# Learning What Avd Wants from a Minibinder

The target is Avd, the accessory protein of a diversity-generating retroelement, from Planctomycetota; such elements diversify chosen genes through error-prone reverse transcription. The binder is a small designed protein of three helices.

Target sequence: MSESKNHQELIVITKTYDLILWSCNHTGKFPRNHRFVLGERLERNLYDLLELLIRSKYTKQRLELLEQANLLLEVLRFQMRLAKDLKCLKAESYGFAARALEEIGKLLGSWIKSSRPKV

Starting binder sequence: QRRAFRNRNNRRMLRRLRRILRRLFRDYGGDDPEFQEAFEEILDAFEDPEDEDDDEAIRAFRRFLRFFA

In silico complex, binder last:
Amino acid sequence: MSESKNHQELIVITKTYDLILWSCNHTGKFPRNHRFVLGERLERNLYDLLELLIRSKYTKQRLELLEQANLLLEVLRFQMRLAKDLKCLKAESYGFAARALEEIGKLLGSWIKSSRPKV
Amino acid sequence: QRRAFRNRNNRRMLRRLRRILRRLFRDYGGDDPEFQEAFEEILDAFEDPEDEDDDEAIRAFRRFLRFFA
Repeated sequence: MSESKNHQELIVITKTYDLILWSCNHTGKFPRNHRFVLGERLERNLYDLLELLIRSKYTKQRLELLEQANLLLEVLRFQMRLAKDLKCLKAESYGFAARALEEIGKLLGSWIKSSRPKV
Repeated sequence: QRRAFRNRNNRRMLRRLRRILRRLFRDYGGDDPEFQEAFEEILDAFEDPEDEDDDEAIRAFRRFLRFFA
């Protein structure tokens, strides 16, 4: 039980880190007019997501941080779609990013559910 | 040229990750023994921020994340 929960928490943090590595190679290739606004905001939100997830392991009030992470994830989903629509990402790259965000979202949702007070 | 482009992205990424580590140490470094142990491991990997081996710093950060398991 405890080991399984810690393993899932590591997986969501690691997947977020791996998405950051992937994104750094793609945002630098954005057209100039989108690189320094959309590209930089995408990266900033990914780093903020990573930090929130790490902090959530070290705080007793983790639900608030996890809900902030979930909001960032929604913004990231929109930003990845926008990057595709503005032709900053090819369809294959968008597909990879969308799937990665879906996997992170499932793990984050489970973490949020397990962190809520019982009713 | 591609190498130089990728290296600039890696250095920017490492700078942002280092900033995250600095904030985490500021906020948790004195109060949590588990964090202190994990943080000491990554300090060895980031010992010289002027180190030109970006791949080693990336691997070290991934190792640091494993201490949260």

The site lies almost entirely on target helices. Its middle is nonpolar and aromatic, with I13, Y17, I20, L21, Y47, L50 and I54. Around this lie acidic residues (D18, E43, E51) and basic ones (K29, R55, K57), with Y58 near one edge.

The starting binder meets this surface mainly with helices 1 and 3. M13, L17, I20 and L24 on helix 1, and I58, F61 and L65 on helix 3, cover the nonpolar middle. Binder R12, R23, D27 and R62 form salt bridges with target E43, E51, R55 and D18.

Every structure and every outcome here was computed by a structure prediction model; nobody has measured binding. Each design applies its mutations to the current lead, which at first is the starting binder, and replaces it only if predicted to bind more strongly.

## 1. D27E/F68Y

Binder D27, in a loop, forms a salt bridge with target R55. Binder F68, in the final loop, packs against target I54, K57 and Y58, and its backbone hydrogen-bonds to K57. What happens when the acid grows longer and the phenylalanine gains a hydroxyl?

Result: This design is expected to be a weaker binder, so the starting binder remains the current lead. The model finds no placement it trusts, so no new contacts can be read. Perhaps the added polarity of Y68 suits the nonpolar part of this pocket poorly, but D27E changed too.

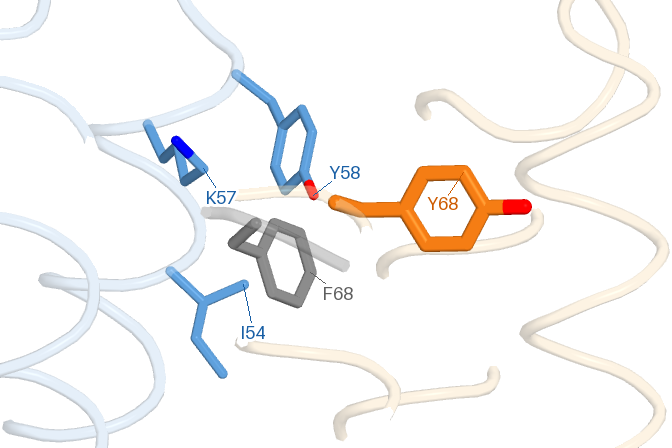
F68Y, with the old side chain in gray, the new one in orange and target residues I54, K57 and Y58 in blue. Only one of the repeated predictions is pictured each time, with dashes for its possible hydrogen bonds; the description keeps to bonds found in a majority of the models.

## 2. I20R/F68N

Binder I20, on helix 1, packs on target Y47 and E51. F68 still has the contacts described above. Can arginine and asparagine take over these two places?

Result: Again a weaker binder is expected, and the lead is unchanged. The pose is too uncertain to show what R20 or N68 would touch. Both mutations swap a nonpolar side chain for a polar one, a likely handicap against this surface.

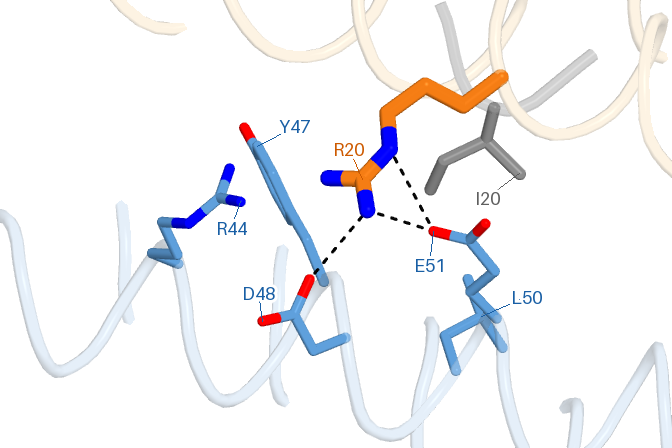
I20R beside target residues Y47, L50 and E51.

## 3. R8A/G30L/I58L

R8 on helix 1 and G30 in a loop have no steady contact with the target. I58, on helix 3, packs on target L21, and its backbone hydrogen-bonds to target Y17. How do these three mutations, all to nonpolar residues, affect the prediction?

Result: The design is expected to be a stronger binder and becomes the current lead, carrying A8, L30 and L58. L58 keeps both of I58's contacts, while A8 and L30 still have no steady ones. Elsewhere, M13 loses its packing on target I20, and L17 its packing on target Y17. The contacts therefore don't explain the gain, and no single mutation can claim it.

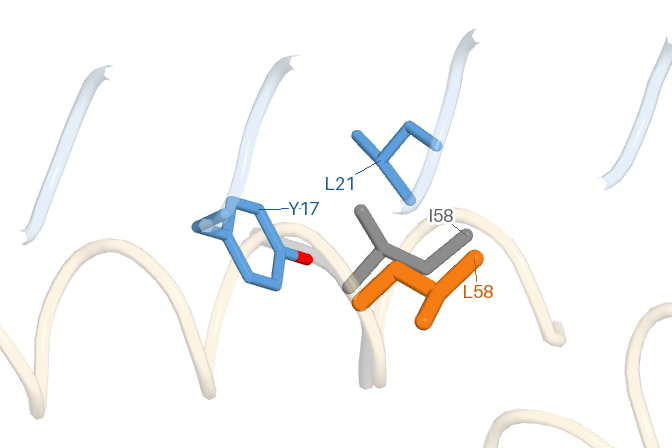
I58L beside target residues Y17 and L21.

## 4. L17P/F61V/F68Y

In the current lead, L17 on helix 1 packs on target Y47. F61 on helix 3 packs on target Y17 and L50, and F68 on I54, K57 and Y58. What follows from a proline in helix 1, a smaller residue at 61 and a tyrosine at 68?

Result: A much weaker binder is expected, and the lead stays. The model cannot settle on a pose. Proline tends to disrupt a helix, so L17P is a plausible main cause, though the design doesn't separate it from the other two.

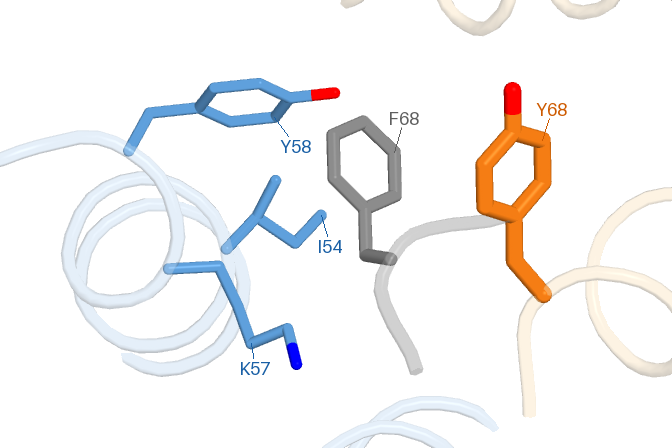
F68Y laid onto the earlier design's pose, with target residues I54, K57 and Y58.

## 5. R23F/R62L

R23 on helix 1 forms a salt bridge with target E51, though it also sits near the like charge of R55. R62 on helix 3 packs on target Y17 and forms a salt bridge with D18. Would nonpolar side chains serve better in these places?

Result: This design is expected to be a far weaker binder, and the lead is kept. No reliable contacts emerge for F23 or L62. Neither can form a salt bridge, so E51 and D18 probably lose their charged partners.

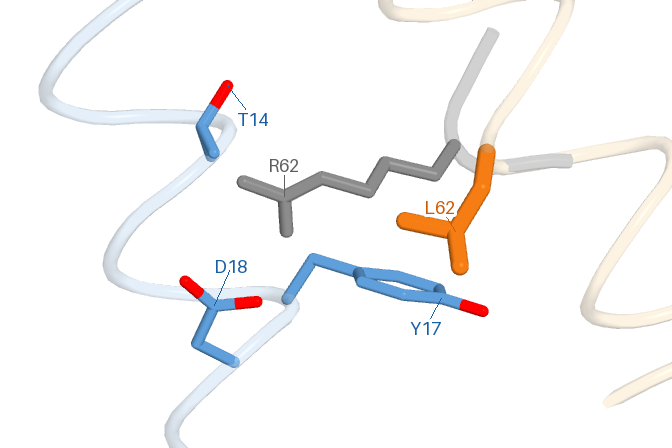
R62L beside target residues T14, Y17 and D18.

## 6. R16Q/L17F

In the current lead, R16 on helix 1 forms a salt bridge with target E40 and packs on Y47. Its neighbor L17 also packs on Y47. What is the net effect of giving up a charge at 16 and placing an aromatic ring at 17?

Result: A stronger binder is expected, and Q16 and F17 join the current lead. Q16 keeps the packing on Y47 but not the salt bridge. F17 reaches target Y17, I20, Y47 and L50, and binder L24 gains packing on R55. The larger nonpolar surface of F17 may outweigh the lost charge pair, although the two mutations were not tested apart.

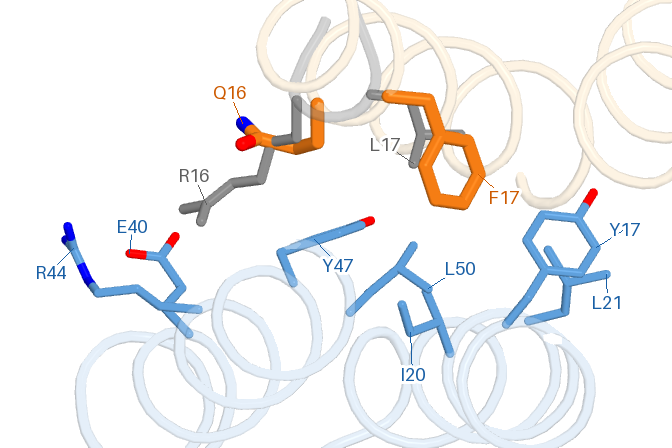
R16Q and L17F beside target residues Y17, I20, E40, Y47 and L50.

## 7. R66Q/F68L/A69P

R66 on helix 3 packs on target L10. F68 now packs on Y58, with its backbone still hydrogen-bonded to K57, and A69 at the chain's end makes only marginal contact with N6, L10 and K57. How does the binder fare with all three replaced?

Result: The design is expected to be a stronger binder, so Q66, L68 and P69 are carried forward. Q66 packs on T14 instead of L10. L68 packs on L10, I54 and K57, and the backbone of P69 hydrogen-bonds to Y58. The backbone bond at 68 disappears, as does F61's packing on L50. Broader nonpolar contact by L68 may help, but the credit belongs to the group.

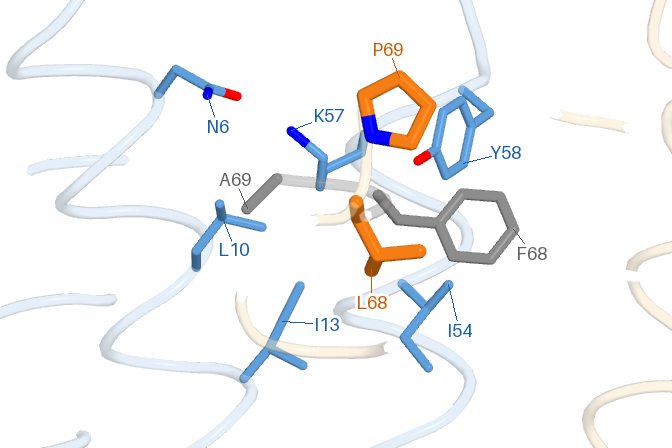
F68L and A69P beside target residues L10, I54, K57 and Y58.

## 8. L58Q/Q66N

L58 on helix 3 holds a backbone hydrogen bond to target Y17, and Q66 packs on T14. Does a polar side chain at 58, with a shorter one at 66, help or hurt?

Result: A much weaker binder is expected, and the lead stands. Here the contacts are readable. Q58 hydrogen-bonds to D18 but loses the backbone bond to Y17, and N66 has no steady contact. R62 and L65 both lose their packing on Y17, and L65 also leaves I54. New contacts from L30, L68 and P69 with Y58 or K57 apparently don't compensate. A polar residue at 58 may fit poorly in this largely nonpolar area.

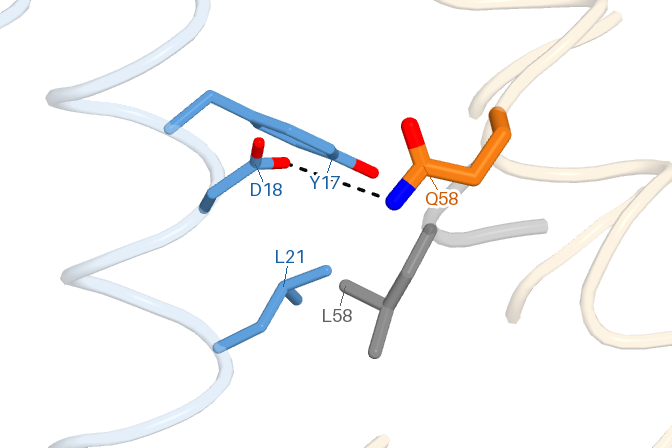
L58Q, with the old binder laid onto the new pose, beside target residues Y17, D18 and L21.

## 9. N9T/I20L

N9 on helix 1 packs on target C24, while I20 packs on Y47 and E51. Are these modest changes, one polar residue for another and one nonpolar residue for another, tolerated?

Result: The design is expected to be a far weaker binder, leaving the lead in place. The model offers no dependable pose. Size and polarity change little at either position, so the known contacts don't account for so large a drop.

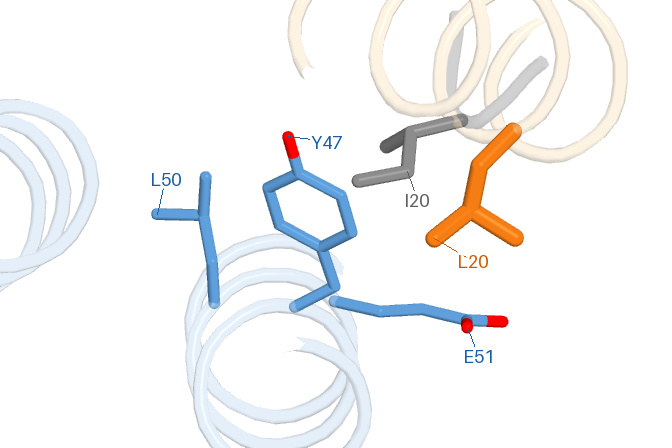
I20L beside target residues Y47, L50 and E51.

## 10. F5W/L24F/L65P

F5 on helix 1 packs on target G28 and K29. L24, farther along that helix, packs on I54 and R55, and L65 on helix 3 packs on I13, Y17 and I54. What do two larger aromatic side chains and a proline do here?

Result: Expect a much weaker binder; the lead doesn't change. No trustworthy contacts are available. The proline probably disturbs helix 3, which leaves the effects of W5 and F24 unresolved.

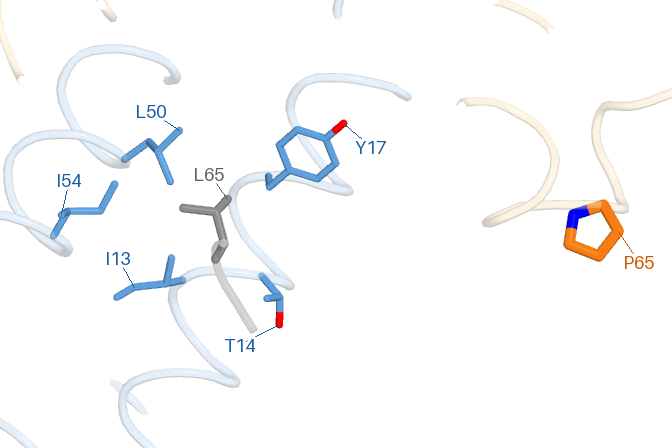
L65P laid onto the earlier design's pose, with target residues I13, Y17 and I54.

## 11. R12N/F17V/F35D

R12 on helix 1 forms a salt bridge with target E43. F17 packs on Y17, I20, Y47 and L50, and F35 on helix 2 packs on Y58. Can the interface accept a neutral residue, a smaller one and an acidic one at these positions?

Result: This is expected to be a far weaker binder, and the lead holds. The predicted pose is not reliable enough to interpret. Together the mutations remove a positive charge and two aromatic rings that touch the target, which could well explain the loss, but not how it divides.

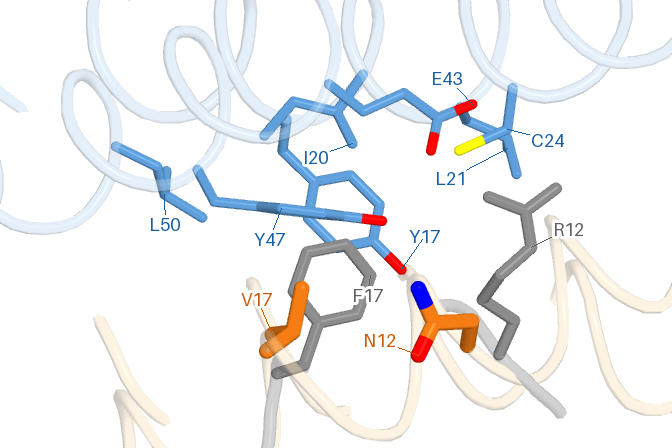
R12N and F17V beside target residues Y17, I20, E43, Y47 and L50.

## 12. R2L/L65V

R2, near the start of helix 1, has no steady target contact. L65 packs on target I13, Y17 and I54. Does trimming L65 to valine matter when R2 also becomes leucine?

Result: The design is expected to be about as strong a binder as the current lead, which is retained. V65 still packs on I13 and Y17 but loses I54, while F61 regains L50. That exchange may roughly balance, and L2 still makes no steady contact.

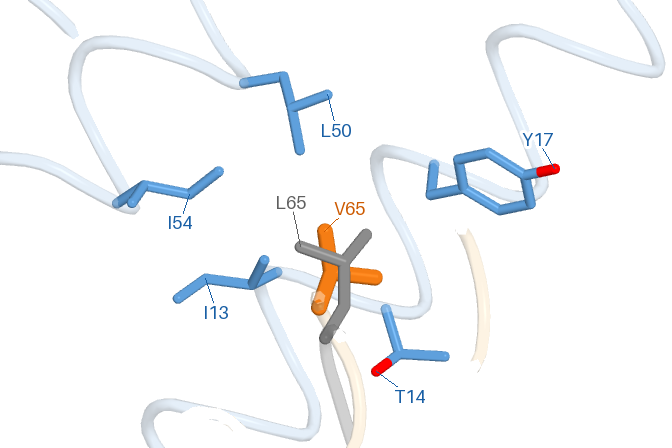
L65V beside target residues I13, Y17 and I54.

## 13. M13S/I20K/L58K

M13 on helix 1 packs on target L21 and C24, and I20 on Y47 and E51. L58 has its backbone hydrogen bond to Y17. How does the site respond to one small polar residue and two lysines?

Result: A much weaker binder is expected, and the lead remains. The new side chains have no confident positions. All three mutations replace nonpolar residues with polar or charged ones, which probably suits the nonpolar middle of the site badly.

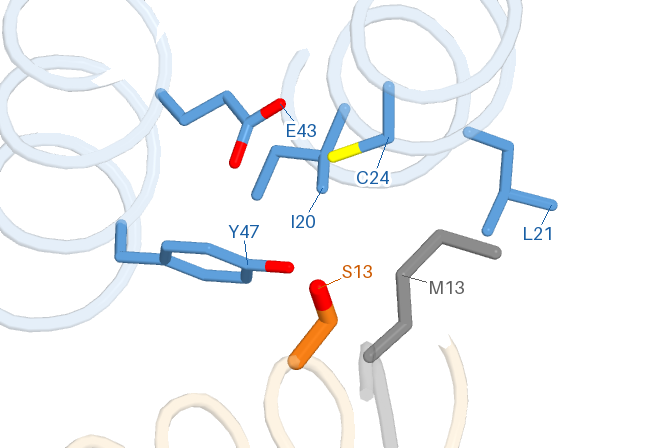
M13S laid onto the earlier design's pose, with target residues I20, L21, C24 and Y47.

## 14. R12A/D27Y/P69L

R12 forms a salt bridge with target E43, and D27 both packs on R55 and forms a salt bridge with it. The backbone of P69 hydrogen-bonds to Y58. Can the binder do without both charges and the terminal proline?

Result: The design is expected to be a far weaker binder, so nothing is carried forward. Its contacts cannot be assigned. Losing charged partners for both E43 and R55 is a reasonable explanation, with the share due to P69L unknown.

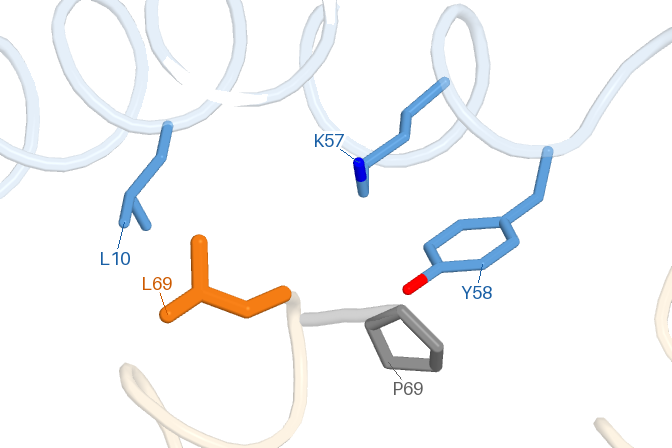
P69L beside target residues L10, K57 and Y58.

## 15. I20R/F67Y

I20 packs on target Y47 and E51. F67 on helix 3 lies at the edge of contact, close only to L10. What happens when arginine occupies position 20 and tyrosine position 67?

Result: A much weaker binder is expected, with no change of lead. Once more the pose is unsettled. The charge at 20 is the likelier problem, since F67 has little contact to lose, but this remains an inference.

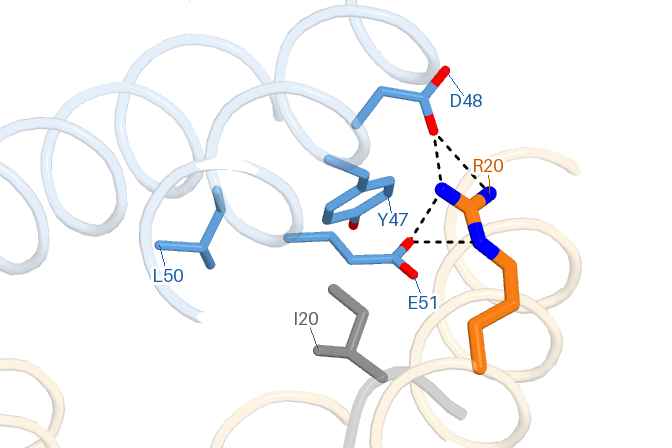
I20R beside target residues Y47, L50 and E51.

## 16. L58I/Q66L

L58 has its backbone hydrogen bond to target Y17, and Q66 packs on T14. The first mutation restores the starting residue; the second makes position 66 nonpolar. Where does that leave the binder?

Result: It is expected to be a weaker binder, and the lead keeps L58 and Q66. I58 retains the backbone bond and even packs on Y17 and L21, while L66 still packs on T14. The visible contacts don't explain the decline.

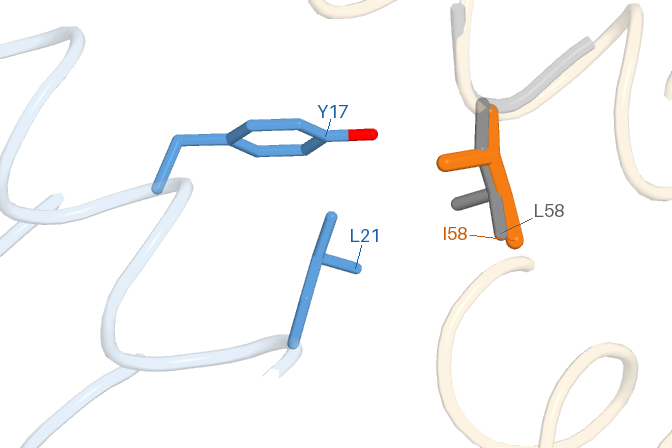
L58I beside target residues Y17 and L21.

## 17. N9L/Y28P

N9 packs on target C24. Y28, in the loop after helix 1, hydrogen-bonds to R55 and packs on R55 and Y58. What is the outcome when position 9 turns nonpolar and this tyrosine becomes proline?

Result: The design is expected to be a stronger binder and becomes the current lead, now with L9 and P28. L9 packs on C24 and N25. P28 has no steady contact, but L30 gains packing on Y58, and R23 is no longer close to the like charge of R55. The added nonpolar contact at 9 may contribute, though the pair was tested only together.

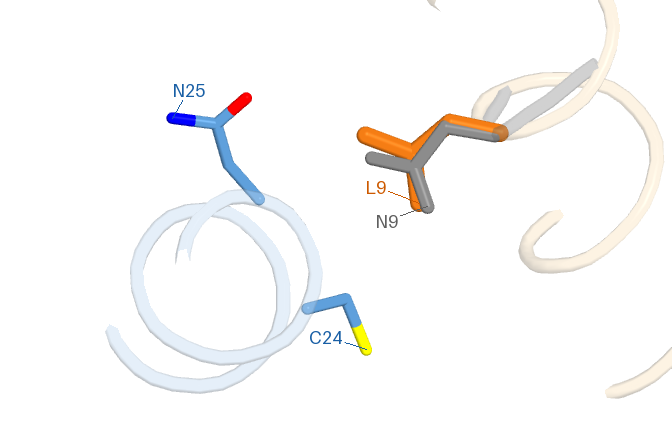
N9L beside target residues C24 and N25.

## 18. R12K/F61Y

R12 forms its salt bridge with target E43, and F61 packs on Y17. Does it matter which basic residue sits at 12, or whether the ring at 61 carries a hydroxyl?

Result: This design is expected to be an equally strong binder, and the current lead is kept. K12 preserves the salt bridge, Y61 still packs on Y17, and R62 gains packing on D18. Keeping the charge and the aromatic ring probably explains the small effect.

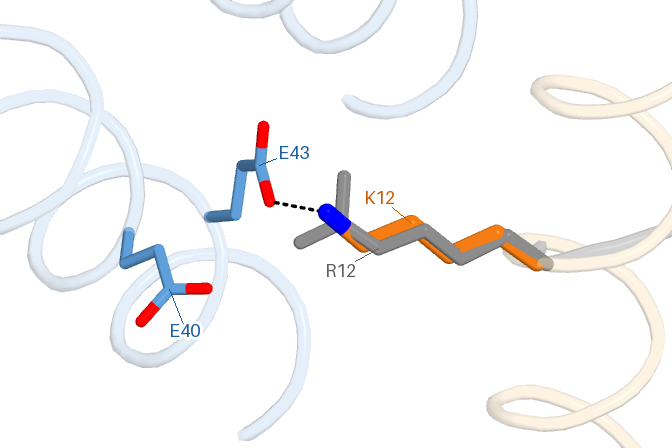
R12K beside target residues E40 and E43.

## 19. M13Q/Q16P/L24I

All three positions lie on helix 1. M13 packs on target L21 and C24, Q16 on Y47, and L24 on I54 and R55. How does the helix cope with a polar residue, a proline and a reshaped nonpolar one?

Result: A far weaker binder is expected, and the lead is unchanged. The model gives no firm pose. Proline within the helix is the most plausible culprit, so little can be concluded about Q13 or I24.

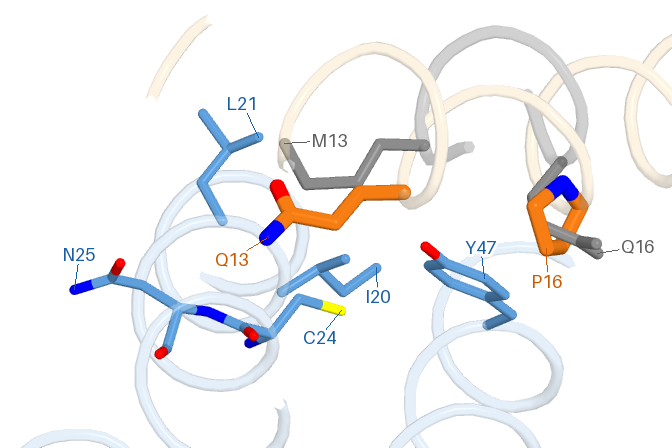
M13Q and Q16P beside target residues L21, C24 and Y47.

## The strongest design

The overall best is the design from the seventeenth round. It carries R8A, N9L, R16Q, L17F, Y28P, G30L, I58L, R66Q, F68L and A69P, and is expected to be a much stronger binder than the starting one.

Final binder sequence: QRRAFRNALNRRMLRQFRRILRRLFRDPGLDDPEFQEAFEEILDAFEDPEDEDDDEALRAFRRFLQFLP

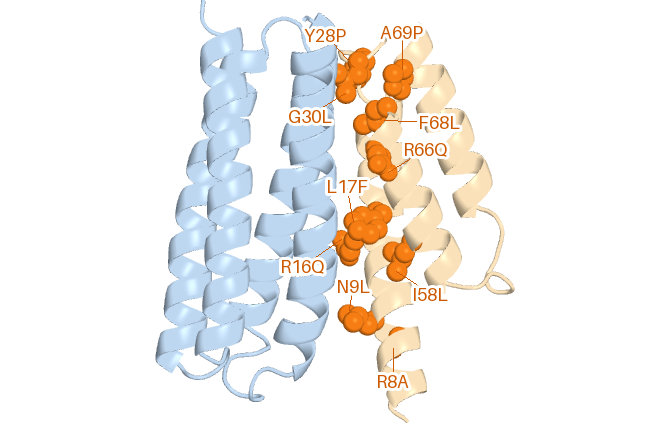
The final complex, with the target in pale blue, the binder in pale orange and the side chains that differ from the start as orange spheres.

## What this target wants from a binder

The predictions favor a nonpolar face on helix 1. F17 spans target Y17, I20, L21, Y47 and L50, with M13, I20 and L24 packing nearby and L9 covering C24 and N25. Every replacement tried at 20, whether arginine, lysine or leucine, came with a loss, so isoleucine is the safest choice there, even though other mutations were always present.

On helix 3, aromatic residues at 61 and nonpolar ones at 65 meet Y17 and its neighbors. Tyrosine at 61 and valine at 65 each appeared in a design that held its ground. Position 58 seems to prefer leucine: glutamine and lysine accompanied large losses, and isoleucine a smaller one.

Charge matters around this core. A basic residue at 12 faces E43, and arginine or lysine both appear acceptable, whereas designs with asparagine or alanine there fared far worse. R23 facing E51, R62 facing D18 and D27 facing R55 also look worth keeping, though none was tested alone. R16 shows that a salt bridge can sometimes be given up, at least when F17 arrives with it.

In the final loop, L68 and P69 came with a gain, while tyrosine or asparagine at 68 came only with losses. The predictions advise against proline inside the helices, where all three designs containing one fell sharply, yet proline in the loops at 28 and 69 was accepted. Polar residues in the nonpolar middle are also best avoided. Because most mutations were tested in groups, these are preferences to test singly, and then at the bench.